Reading a nanobody interface on a DUF3907 family protein, one mutation at a time

The target is a DUF3907 family protein from Bacillaceae, and the chain shown may be only one domain of it. The binder is a nanobody, a single antibody domain that mostly touches its target through three loops: CDR1, CDR2 and CDR3. Residues are numbered sequentially along each chain as shown.

Target sequence: MNEFMMGTQVQRIHSFLEEVIIQLEEYLNSVTIHTLLKEKPGDRVYYEGLFSNLRRLVVYCEEGLDASASVLQHDSFKMDIAEKVLYKIYHKCIIQYYSPRYNLWFEDLRISYPEESVIRFRQEPPDCFAELLRNVEGDFHGAREDLAEFETEYRHRRLSSKG

Starting nanobody sequence: EVQLVESGGGLVQPGGSLRLSCTTSTSLFLIARAGWYRQAPGKQRELVASISFFGRTNYADSMKGRFTISRDNARNTVFLEMNNLTTEDTAVYYCNAEVFEVGLDTSDYWGQGTQVTVSS

Computed backbone of the complex, before any changes:
Amino acid sequence: MNEFMMGTQVQRIHSFLEEVIIQLEEYLNSVTIHTLLKEKPGDRVYYEGLFSNLRRLVVYCEEGLDASASVLQHDSFKMDIAEKVLYKIYHKCIIQYYSPRYNLWFEDLRISYPEESVIRFRQEPPDCFAELLRNVEGDFHGAREDLAEFETEYRHRRLSSKG
Amino acid sequence: EVQLVESGGGLVQPGGSLRLSCTTSTSLFLIARAGWYRQAPGKQRELVASISFFGRTNYADSMKGRFTISRDNARNTVFLEMNNLTTEDTAVYYCNAEVFEVGLDTSDYWGQGTQVTVSS
């Protein structure tokens, strides 16, 4: 992949992070576990875990946003730095969306896009939390597809250099 | 220079449907967001619908449920499917694209517009 194509890839990923951060933060600013449990019975410990994972995802996405912006704003485009940033975004943001800590929600590998959500929950989640994950699922799917070839090639280069 | 060419406008009866097409001279992979705007005589231009690079759509409230924006990357084309049209939908419809520049900047490009007229 040449510098121009990687540069536009970083631009697309930066734009993706901006959009999903807005959605995730808006949810966290407007919904609390207290309010949810006041309106409908649910498992407080499970809800606390879900929200903890969501906050963690937001932090990773914000770190990725800052790192991608730095790459794009630098006086000269640093190809090796851009690669490391994209790899980190792939694994810290995108993969963590599909496989968060403790797998409190997870990707059902038996299901295929584009028509059905692949996200499943260990227990019954708040309806609005499930809706949030579904609403951003297309963004994470698109970003994963965009980075799929890059991640495969980068992983191969790292493995080959150890040989 | 990015060029946007709209097509699919015309005259239609109330309750009818139209599909607008916007063909771009550049790859849709360079477009951060594409959209459709409309302007009726004497009115300000207003957003109808937009679609992000990865497919997130945004609709003006009055268009929800009646209009659908989509994109075909292979044909470098953005579509607006309009259903259940009323005379209030009569306007010139403009295609817009925000195209990535160097760094974090984007530039807006506009088509020449296509007339949609809804009348008996």

The structures and outcomes here are computed, not measured: each effect comes from comparing how a structure prediction model scores the interfaces. Whether any of these designs binds in reality is unknown.

The site lies on helices of the target and mixes greasy residues (Phe4, Phe16, Leu72) with charged ones (Arg12, Glu18, Glu19, Asp139, Asp146). In the starting model, the binder's Phe54 in CDR2 sits against the target's Ile13, Phe16, Gly142, Ala143 and Asp146, while its neighbor Phe53 lies on Arg12. Arg56, also in CDR2, pairs with Asp139, and Arg33 in CDR1 pairs with Glu19. In CDR3, Phe100 rests on Gln11 and Arg12, Leu104 nestles among His14, Ala69, Leu72 and Gln73, and the backbones of Glu101 and Gly103 hydrogen-bond to Gln11.

1. The first candidate carries F29I in CDR1 with G103V and L104M in CDR3. With these mutations applied, binding to the target is presumably much reduced relative to the starting design, which remains the best design so far. Before the change, the binder's Phe29 only grazes the target's Arg12, Gly103 offers a backbone hydrogen bond to Gln11, and Leu104 packs among His14, Ala69, Leu72 and Gln73. The new model settles on no reliable placement, so its contacts cannot be read, and the three mutations cannot be told apart.

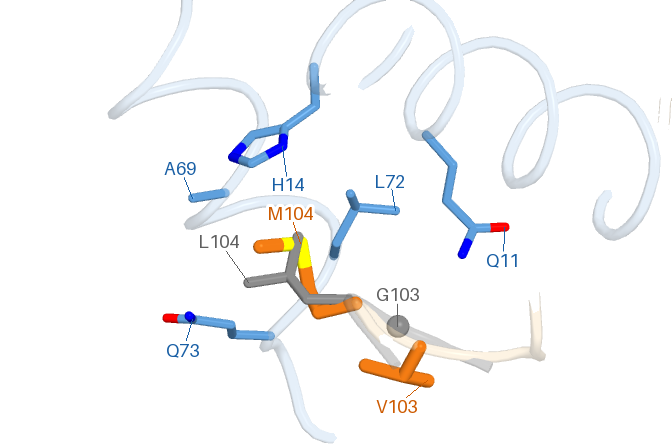
Close-up of L104M and G103V near the target's Gln11, His14, Ala69, Leu72 and Gln73, with the old side chains gray, the new ones orange and the target's residues blue. Here and below, any dashes link polar atoms that lie close in one sampled model; the text counts only contacts that most of the models share.

2. The mutation is R56Q, in CDR2, and the predicted binding is weakened relative to the best design so far, which stays in place. The binder's Arg56 packs on the target's Gln23, hydrogen-bonds to the backbone of Asn135 and forms a salt bridge with Asp139. Gln56 keeps the hydrogen bond and still rests on Asp139, but it has no charge to pair with that aspartate, which probably accounts for the loss.

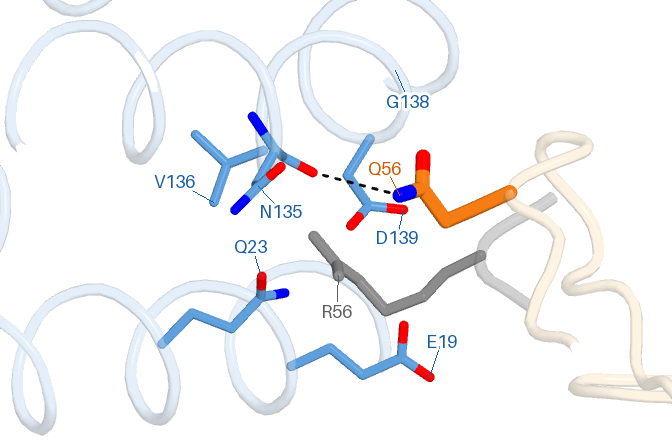
Close-up of R56Q with the target's Glu19, Gln23, Asn135, Val136, Gly138 and Asp139.

3. What is modeled in this case is A32K, in CDR1, and it appears to enhance binding to the target by a large margin. The binder's Ala32 has no steady contact with the target. Lys32 packs on Ser15 and forms a salt bridge with Glu18, and Arg56 adds a hydrogen bond to Asn135. A positive side chain facing a negative one is a likely reason for the gain. A32K is carried forward in the new best design so far.

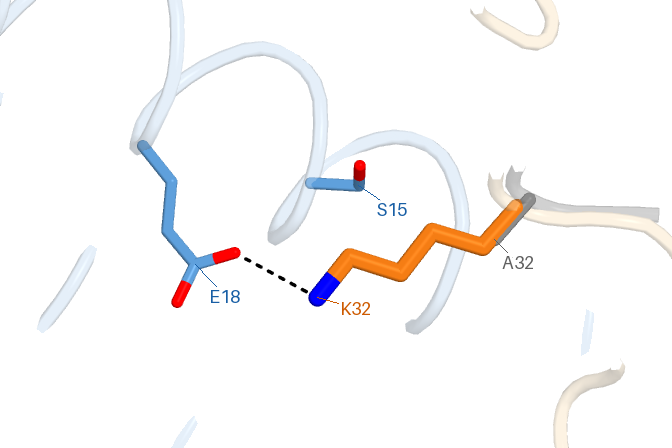
Close-up of A32K with the target's Ser15 and Glu18.

4. Next come F53E and F54Q in CDR2, together with V102Y in CDR3. With all three applied, binding to the target is presumably much reduced, and the A32K design remains the best so far. There, the binder's Phe53 packs on Arg12, Phe54 covers Arg12, Ile13, Phe16, Gly142, Ala143 and Asp146, and Val102 just brushes Gln11. The candidate has no dependable pose to compare. Swapping two aromatic rings for polar side chains may contribute, but the V102Y change cannot be separated from them.

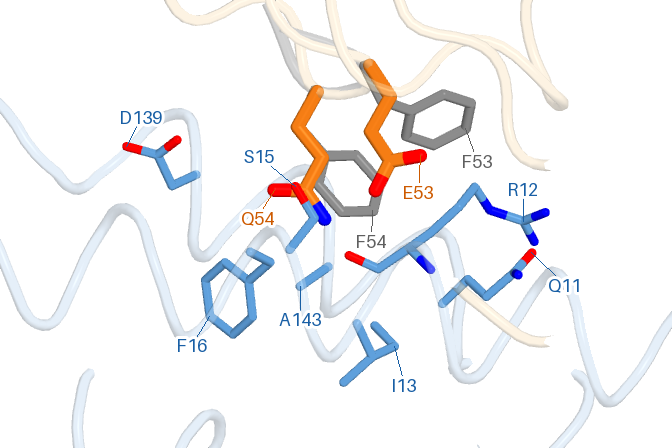
Close-up of F54Q and F53E, with the variant laid onto the earlier design's pose, near the target's Gln11, Arg12, Ile13, Ser15, Phe16, Asp139 and Ala143.

5. The mutation is L104S, in CDR3, and binding is predicted to be weaker than in the best design so far, which is kept. The binder's Leu104 reaches the target's His14, Ala69, Leu72 and Gln73, whereas Ser104 touches only Leu72. Serine is smaller and more polar, so it probably fills this greasy spot poorly.

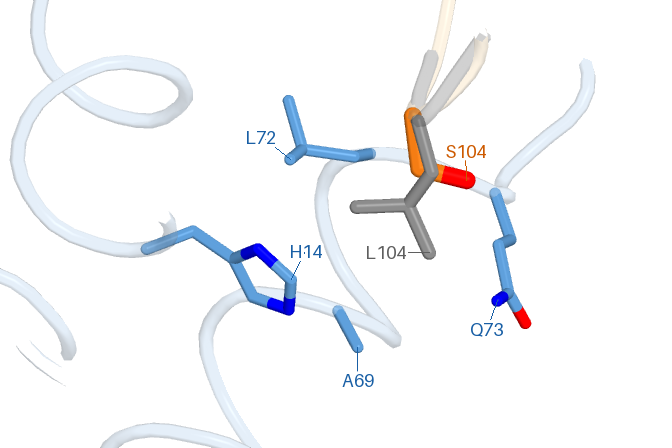
Close-up of L104S with the target's His14, Ala69, Leu72 and Gln73.

6. What is modeled here is a combination of L30I in CDR1, F53E in CDR2 and L104K in CDR3, and it appears to impair binding to the target severely. The best design so far is unchanged. In it, the binder's Leu30 packs on the target's Phe4 and Thr8, Phe53 on Arg12, and Leu104 on His14, Ala69, Leu72 and Gln73. The model gives no trustworthy placement for the replacements. A charged lysine in place of Leu104 is a plausible problem, though the data cannot single it out.

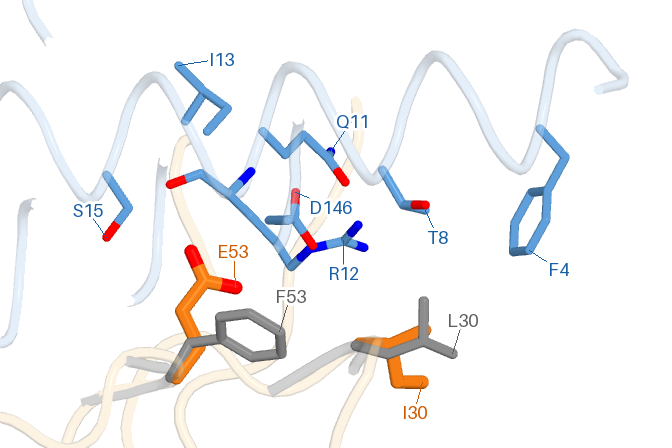
Close-up of L30I and F53E, with the variant laid onto the earlier design's pose, near the target's Phe4, Thr8, Gln11, Arg12, Ile13, Ser15 and Asp146.

7. With S52R applied, in CDR2, binding to the target is presumably enhanced, and the mutation joins A32K in the new best design so far. The binder's Ser52 merely skims Glu19. Arg52 hydrogen-bonds to Ser15, both to its side chain and to its backbone. Phe29 now packs on Arg12 and forms a backbone hydrogen bond to it, and Phe53 gains Ser15. There is a cost: Arg33 loses its salt bridge with Glu19, and Arg56 no longer packs on Asp139. The longer, polar arginine probably more than repays it.

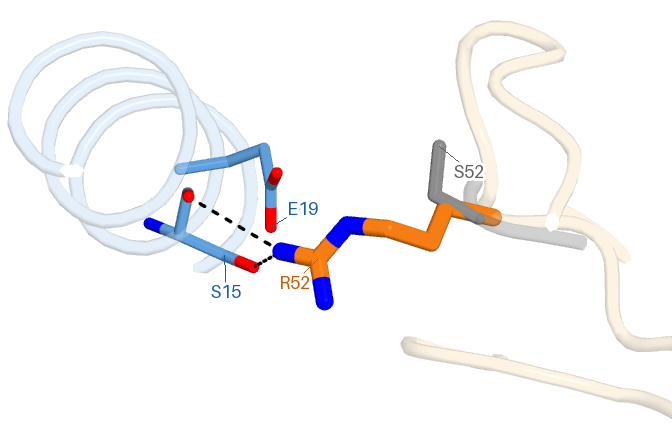
Close-up of S52R with the target's Ser15 and Glu19.

8. The mutation is F100Y, in CDR3, and the predicted binding is weakened relative to the best design so far, which stands. The binder's Phe100 packs on the target's Gln11, Arg12 and Ser15. Tyr100 keeps only Gln11, adding a hydrogen bond to its backbone. Phe54 picks up Ile13, but Phe29 and Arg52 each lose a backbone-related hydrogen bond, to Arg12 and Ser15 respectively, and Phe53 loses Ser15. The extra polar group apparently does not make up for the lost contacts.

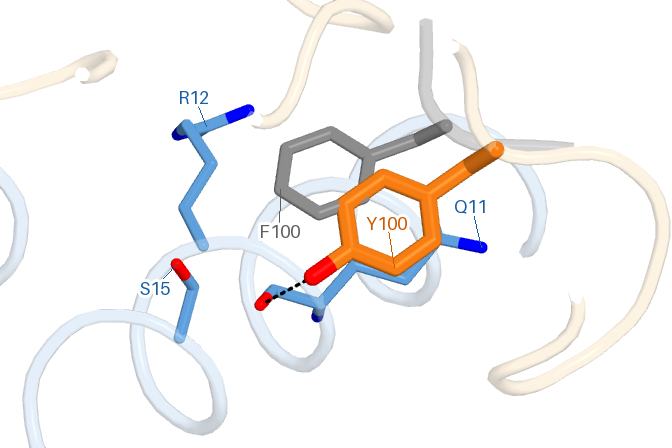
Close-up of F100Y with the target's Gln11, Arg12 and Ser15.

9. What is modeled in this case is F54V, in CDR2, and it appears to impair binding to the target strongly, so the best design so far is retained. Val54 still touches the same target residues as Phe54: Arg12, Phe16, Gly142, Ala143 and Asp146. Elsewhere, the binder's Phe53 loses Ser15, and Arg56 loses both its packing and its salt bridge with Glu19. Valine is smaller and has no aromatic ring, so it likely fills the site less well even where the list of neighbors is unchanged.

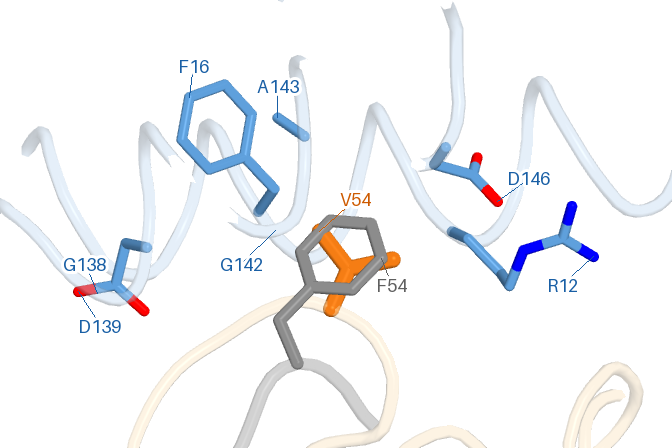
Close-up of F54V with the target's Arg12, Phe16, Gly138, Asp139, Gly142, Ala143 and Asp146.

10. With R56A applied, in CDR2, binding to the target is presumably reduced, and the best design so far does not change. The binder's Arg56 forms salt bridges with the target's Glu19 and Asp139, packs on Glu19 and Gln23, and hydrogen-bonds to Asn135 and its backbone. Ala56 just grazes Asp139. Arg52 partly steps in, packing on Glu19 and pairing with Asp139, but gives up its hydrogen bonds to Ser15, while Phe29 no longer packs on Arg12. Losing a positive charge beside two acidic residues is the probable cause.

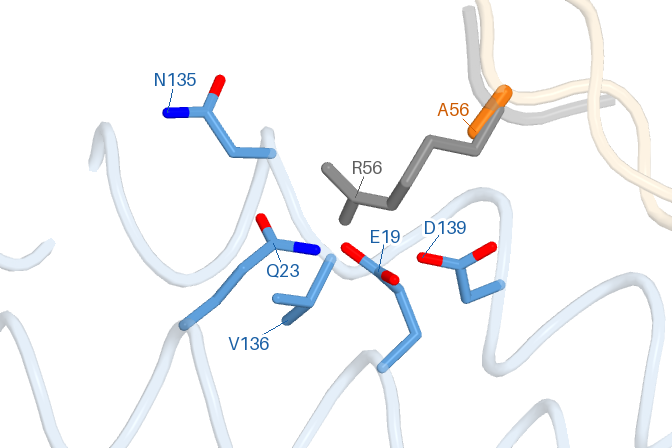
Close-up of R56A with the target's Glu19, Gln23, Asn135, Val136 and Asp139.

11. The mutation is G103E, in CDR3, and binding is predicted to be far weaker than in the best design so far, which is kept. The binder's Gly103 supplies a backbone hydrogen bond to the target's Gln11. Glu103 loses it and makes only glancing contact with Gln11, Leu72 and Gln73. Phe29 loses its backbone hydrogen bond to Arg12, and Arg52 its hydrogen bonds to Ser15. A bulky, charged side chain probably does not suit a spot where glycine had none.

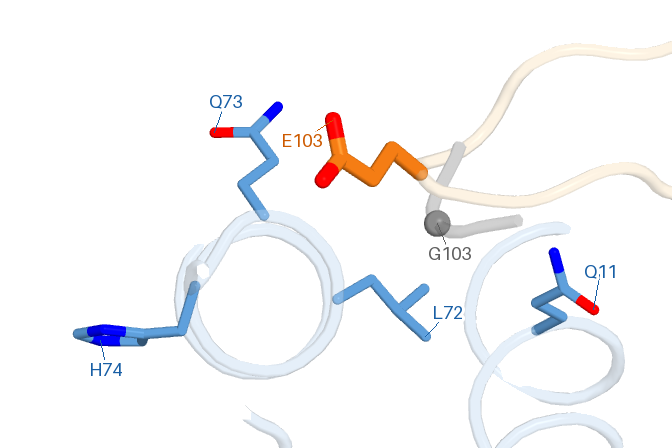
Close-up of G103E with the target's Gln11, Leu72, Gln73 and His74.

12. This candidate combines F29Q in CDR1, F54E in CDR2 and V102F in CDR3, and together they appear to impair binding to the target greatly. The best design so far holds. Gln29 keeps Phe29's backbone hydrogen bond to the target's Arg12 but not its packing. Glu54 trades Phe54's broad contacts for Asp139 alone, and Phe102, like Val102, scarcely meets Gln11. The binder also shifts on the target. Placing glutamate close to an aspartate of the same charge is a likely handicap, although the other two changes may matter too.

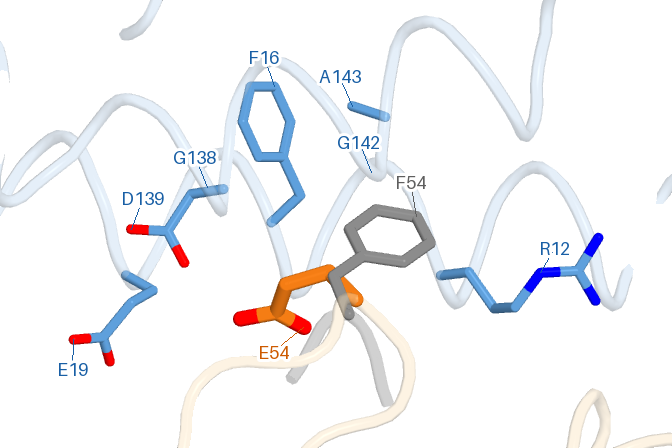
Close-up of F54E with the target's Arg12, Phe16, Glu19, Gly138, Asp139, Gly142 and Ala143.

13. With L104I applied, in CDR3, binding to the target is presumably reduced, leaving the best design so far as it was. Ile104 stays on the target's His14 and Leu72 but loses the contact that Leu104 makes with Gln73. Arg52 also loses its hydrogen bond to the Ser15 backbone, and Arg56 one to Asn135. Isoleucine is as greasy as leucine and about the same size, so the difference may lie in its shape.

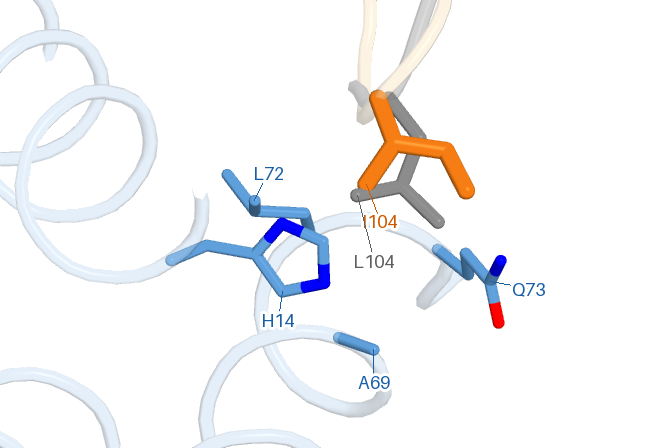
Close-up of L104I with the target's His14, Ala69, Leu72 and Gln73.

14. The mutations are F29W and L30F in CDR1 and F54Y in CDR2, and predicted binding is improved relative to the best design so far. Trp29 keeps the backbone hydrogen bond to the target's Arg12 and extends its packing from Arg12 to Met5, Thr8 and Gln9. Phe30 adds Met5 to Phe4 and Thr8. Tyr54 gives up Arg12 but gains Asp139 and a hydrogen bond to Asp146. Larger aromatic surface and one added polar contact probably help, though the shares are unknown. All three are carried forward with A32K and S52R.

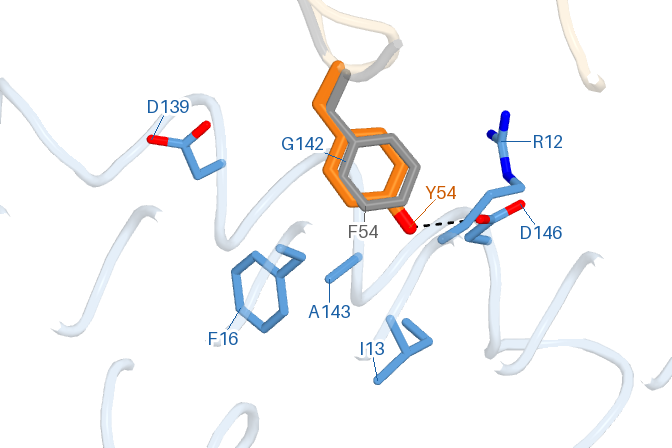
Close-up of F54Y with the target's Arg12, Ile13, Phe16, Asp139, Gly142, Ala143 and Asp146.

15. What is modeled here is L28Q, in CDR1, and it appears to impair binding to the target strongly; the best design so far stays. The residue itself makes little contact either way, with Leu28 skimming the target's Arg12 and Gln28 skimming Phe4. Lys32 gains a salt bridge with Glu18, yet the neighboring Trp29 loses Met5, Thr8 and Gln9. The harm may therefore come through Trp29 rather than through position 28 directly.

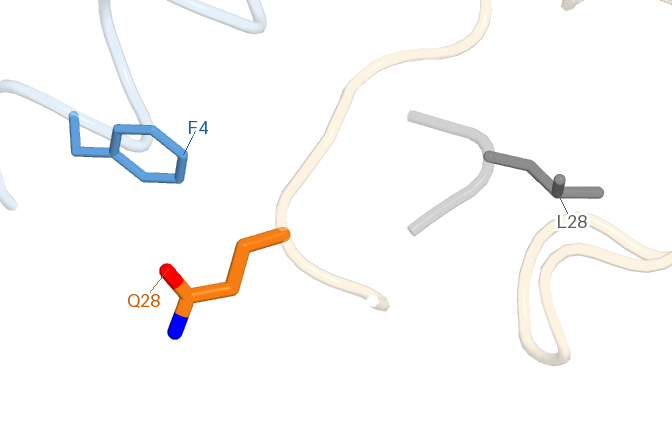
Close-up of L28Q with the target's Phe4, the old binder laid onto the new pose.

16. F30L in CDR1 is joined by F100K and G103Y in CDR3. With them applied, binding to the target is presumably much reduced, and the best design so far is not replaced. In it, the binder's Phe30 packs on the target's Phe4, Met5 and Thr8, Phe100 on Gln11, Arg12 and Ser15, and the Gly103 backbone hydrogen-bonds to Gln11. No firm pose emerges for the candidate. Lysine near the like-charged Arg12 could be unfavorable, but the trio cannot be untangled.

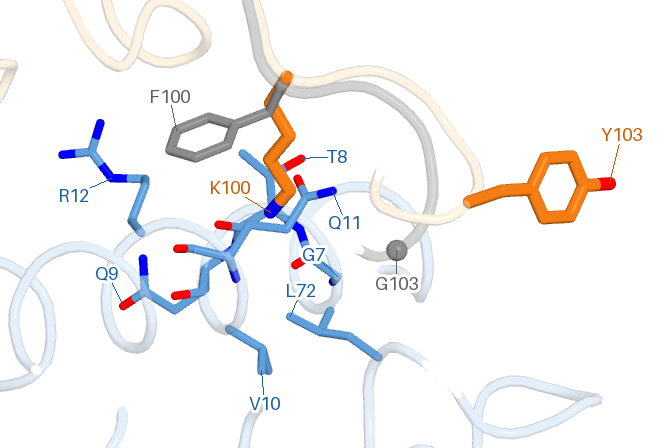
Close-up of F100K and G103Y, with the variant laid onto the earlier design's pose, near the target's Gly7, Thr8, Gln9, Val10, Gln11, Arg12 and Leu72.

17. The mutation is F100L, in CDR3, and binding is predicted to be far weaker than in the best design so far, which remains. Leu100 still packs on the target's Gln11 but loses Phe100's contacts with Arg12 and Ser15. Trp29, over in CDR1, again lets go of Met5, Thr8 and Gln9. Leucine is greasy but lacks an aromatic ring, and that is the probable shortfall.

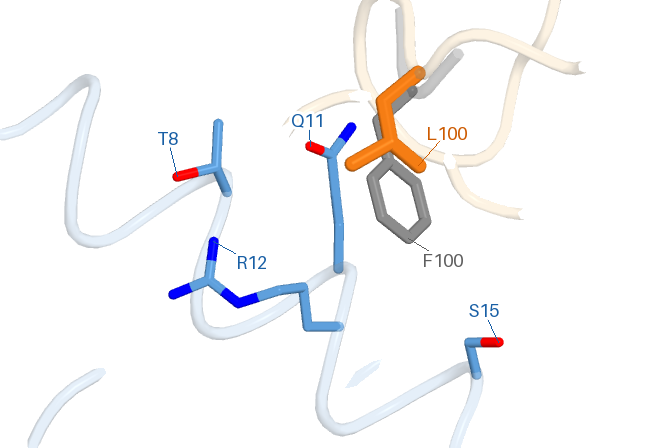
Close-up of F100L with the target's Thr8, Gln11, Arg12 and Ser15.

18. What is modeled in this case is F30W in CDR1 with F100L and L104R in CDR3, and the set appears to impair binding to the target severely. The best design so far is unchanged. Trp30 keeps Phe30's contacts with the target's Phe4, Met5 and Thr8. Leu100 holds only Gln11, and Arg104 only Leu72, where Leu104 also reached His14, Ala69 and Gln73. Arg52 loses its hydrogen bond to the Ser15 backbone. A charged side chain at 104 probably adds to the harm expected from F100L, but the split is not resolved.

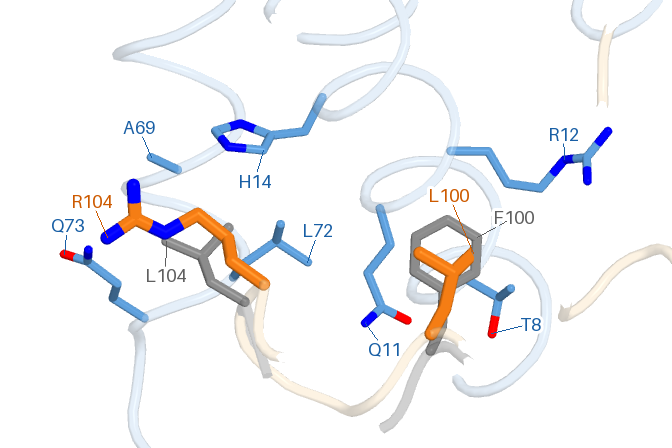
Close-up of L104R and F100L with the target's Thr8, Gln11, Arg12, His14, Ala69, Leu72 and Gln73.

The overall best is therefore the design from candidate 14, which combines A32K, S52R, F29W, L30F and F54Y. It is predicted to bind far better than the starting nanobody.

Final nanobody sequence: EVQLVESGGGLVQPGGSLRLSCTTSTSLWFIKRAGWYRQAPGKQRELVASIRFYGRTNYADSMKGRFTISRDNARNTVFLEMNNLTTEDTAVYYCNAEVFEVGLDTSDYWGQGTQVTVSS

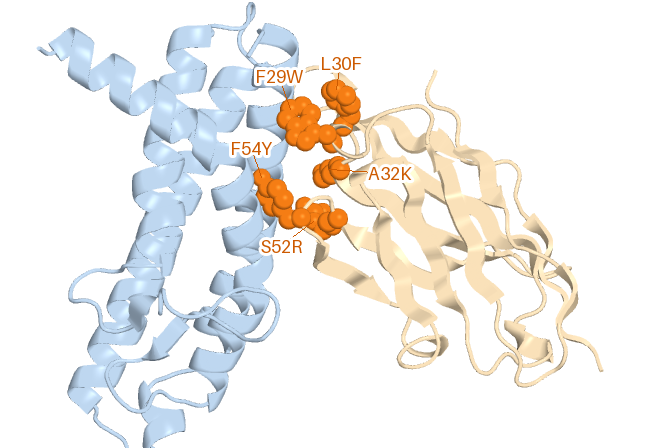
The whole final complex, with the target pale blue, the binder pale orange and the side chains that differ from the start shown as orange spheres.

What does this target want from a binder? The predictions favor a greasy, aromatic core ringed by positive charge. In CDR3, position 100 should stay phenylalanine, since tyrosine and leucine each look worse alone. Position 104 should stay leucine: serine and isoleucine both lose ground, and the charged versions fail in combinations. Position 103 is best left as glycine, because glutamate alone is strongly unfavorable.

In CDR2, position 54 calls for a large aromatic ring. Valine alone does badly, while tyrosine appears in a successful trio. Position 56 needs arginine to meet the target's Glu19 and Asp139, as neither glutamine nor alanine replaces it. Arginine at 52 helps by itself, and in the final model it reaches both Ser15 and Glu19.

In CDR1, lysine at 32 gives a large predicted gain by itself, although its contact with Glu18 is absent from the final model's interface. Leucine at 28 is worth keeping. Tryptophan at 29 and phenylalanine at 30 look promising, but they were tested only alongside other changes. Positions 53 and 102 are less certain still, as their mutations appear only in failed combinations.

The main things to avoid are negative charge near Asp139, polar or charged side chains in the Leu104 spot, and bulk at Gly103.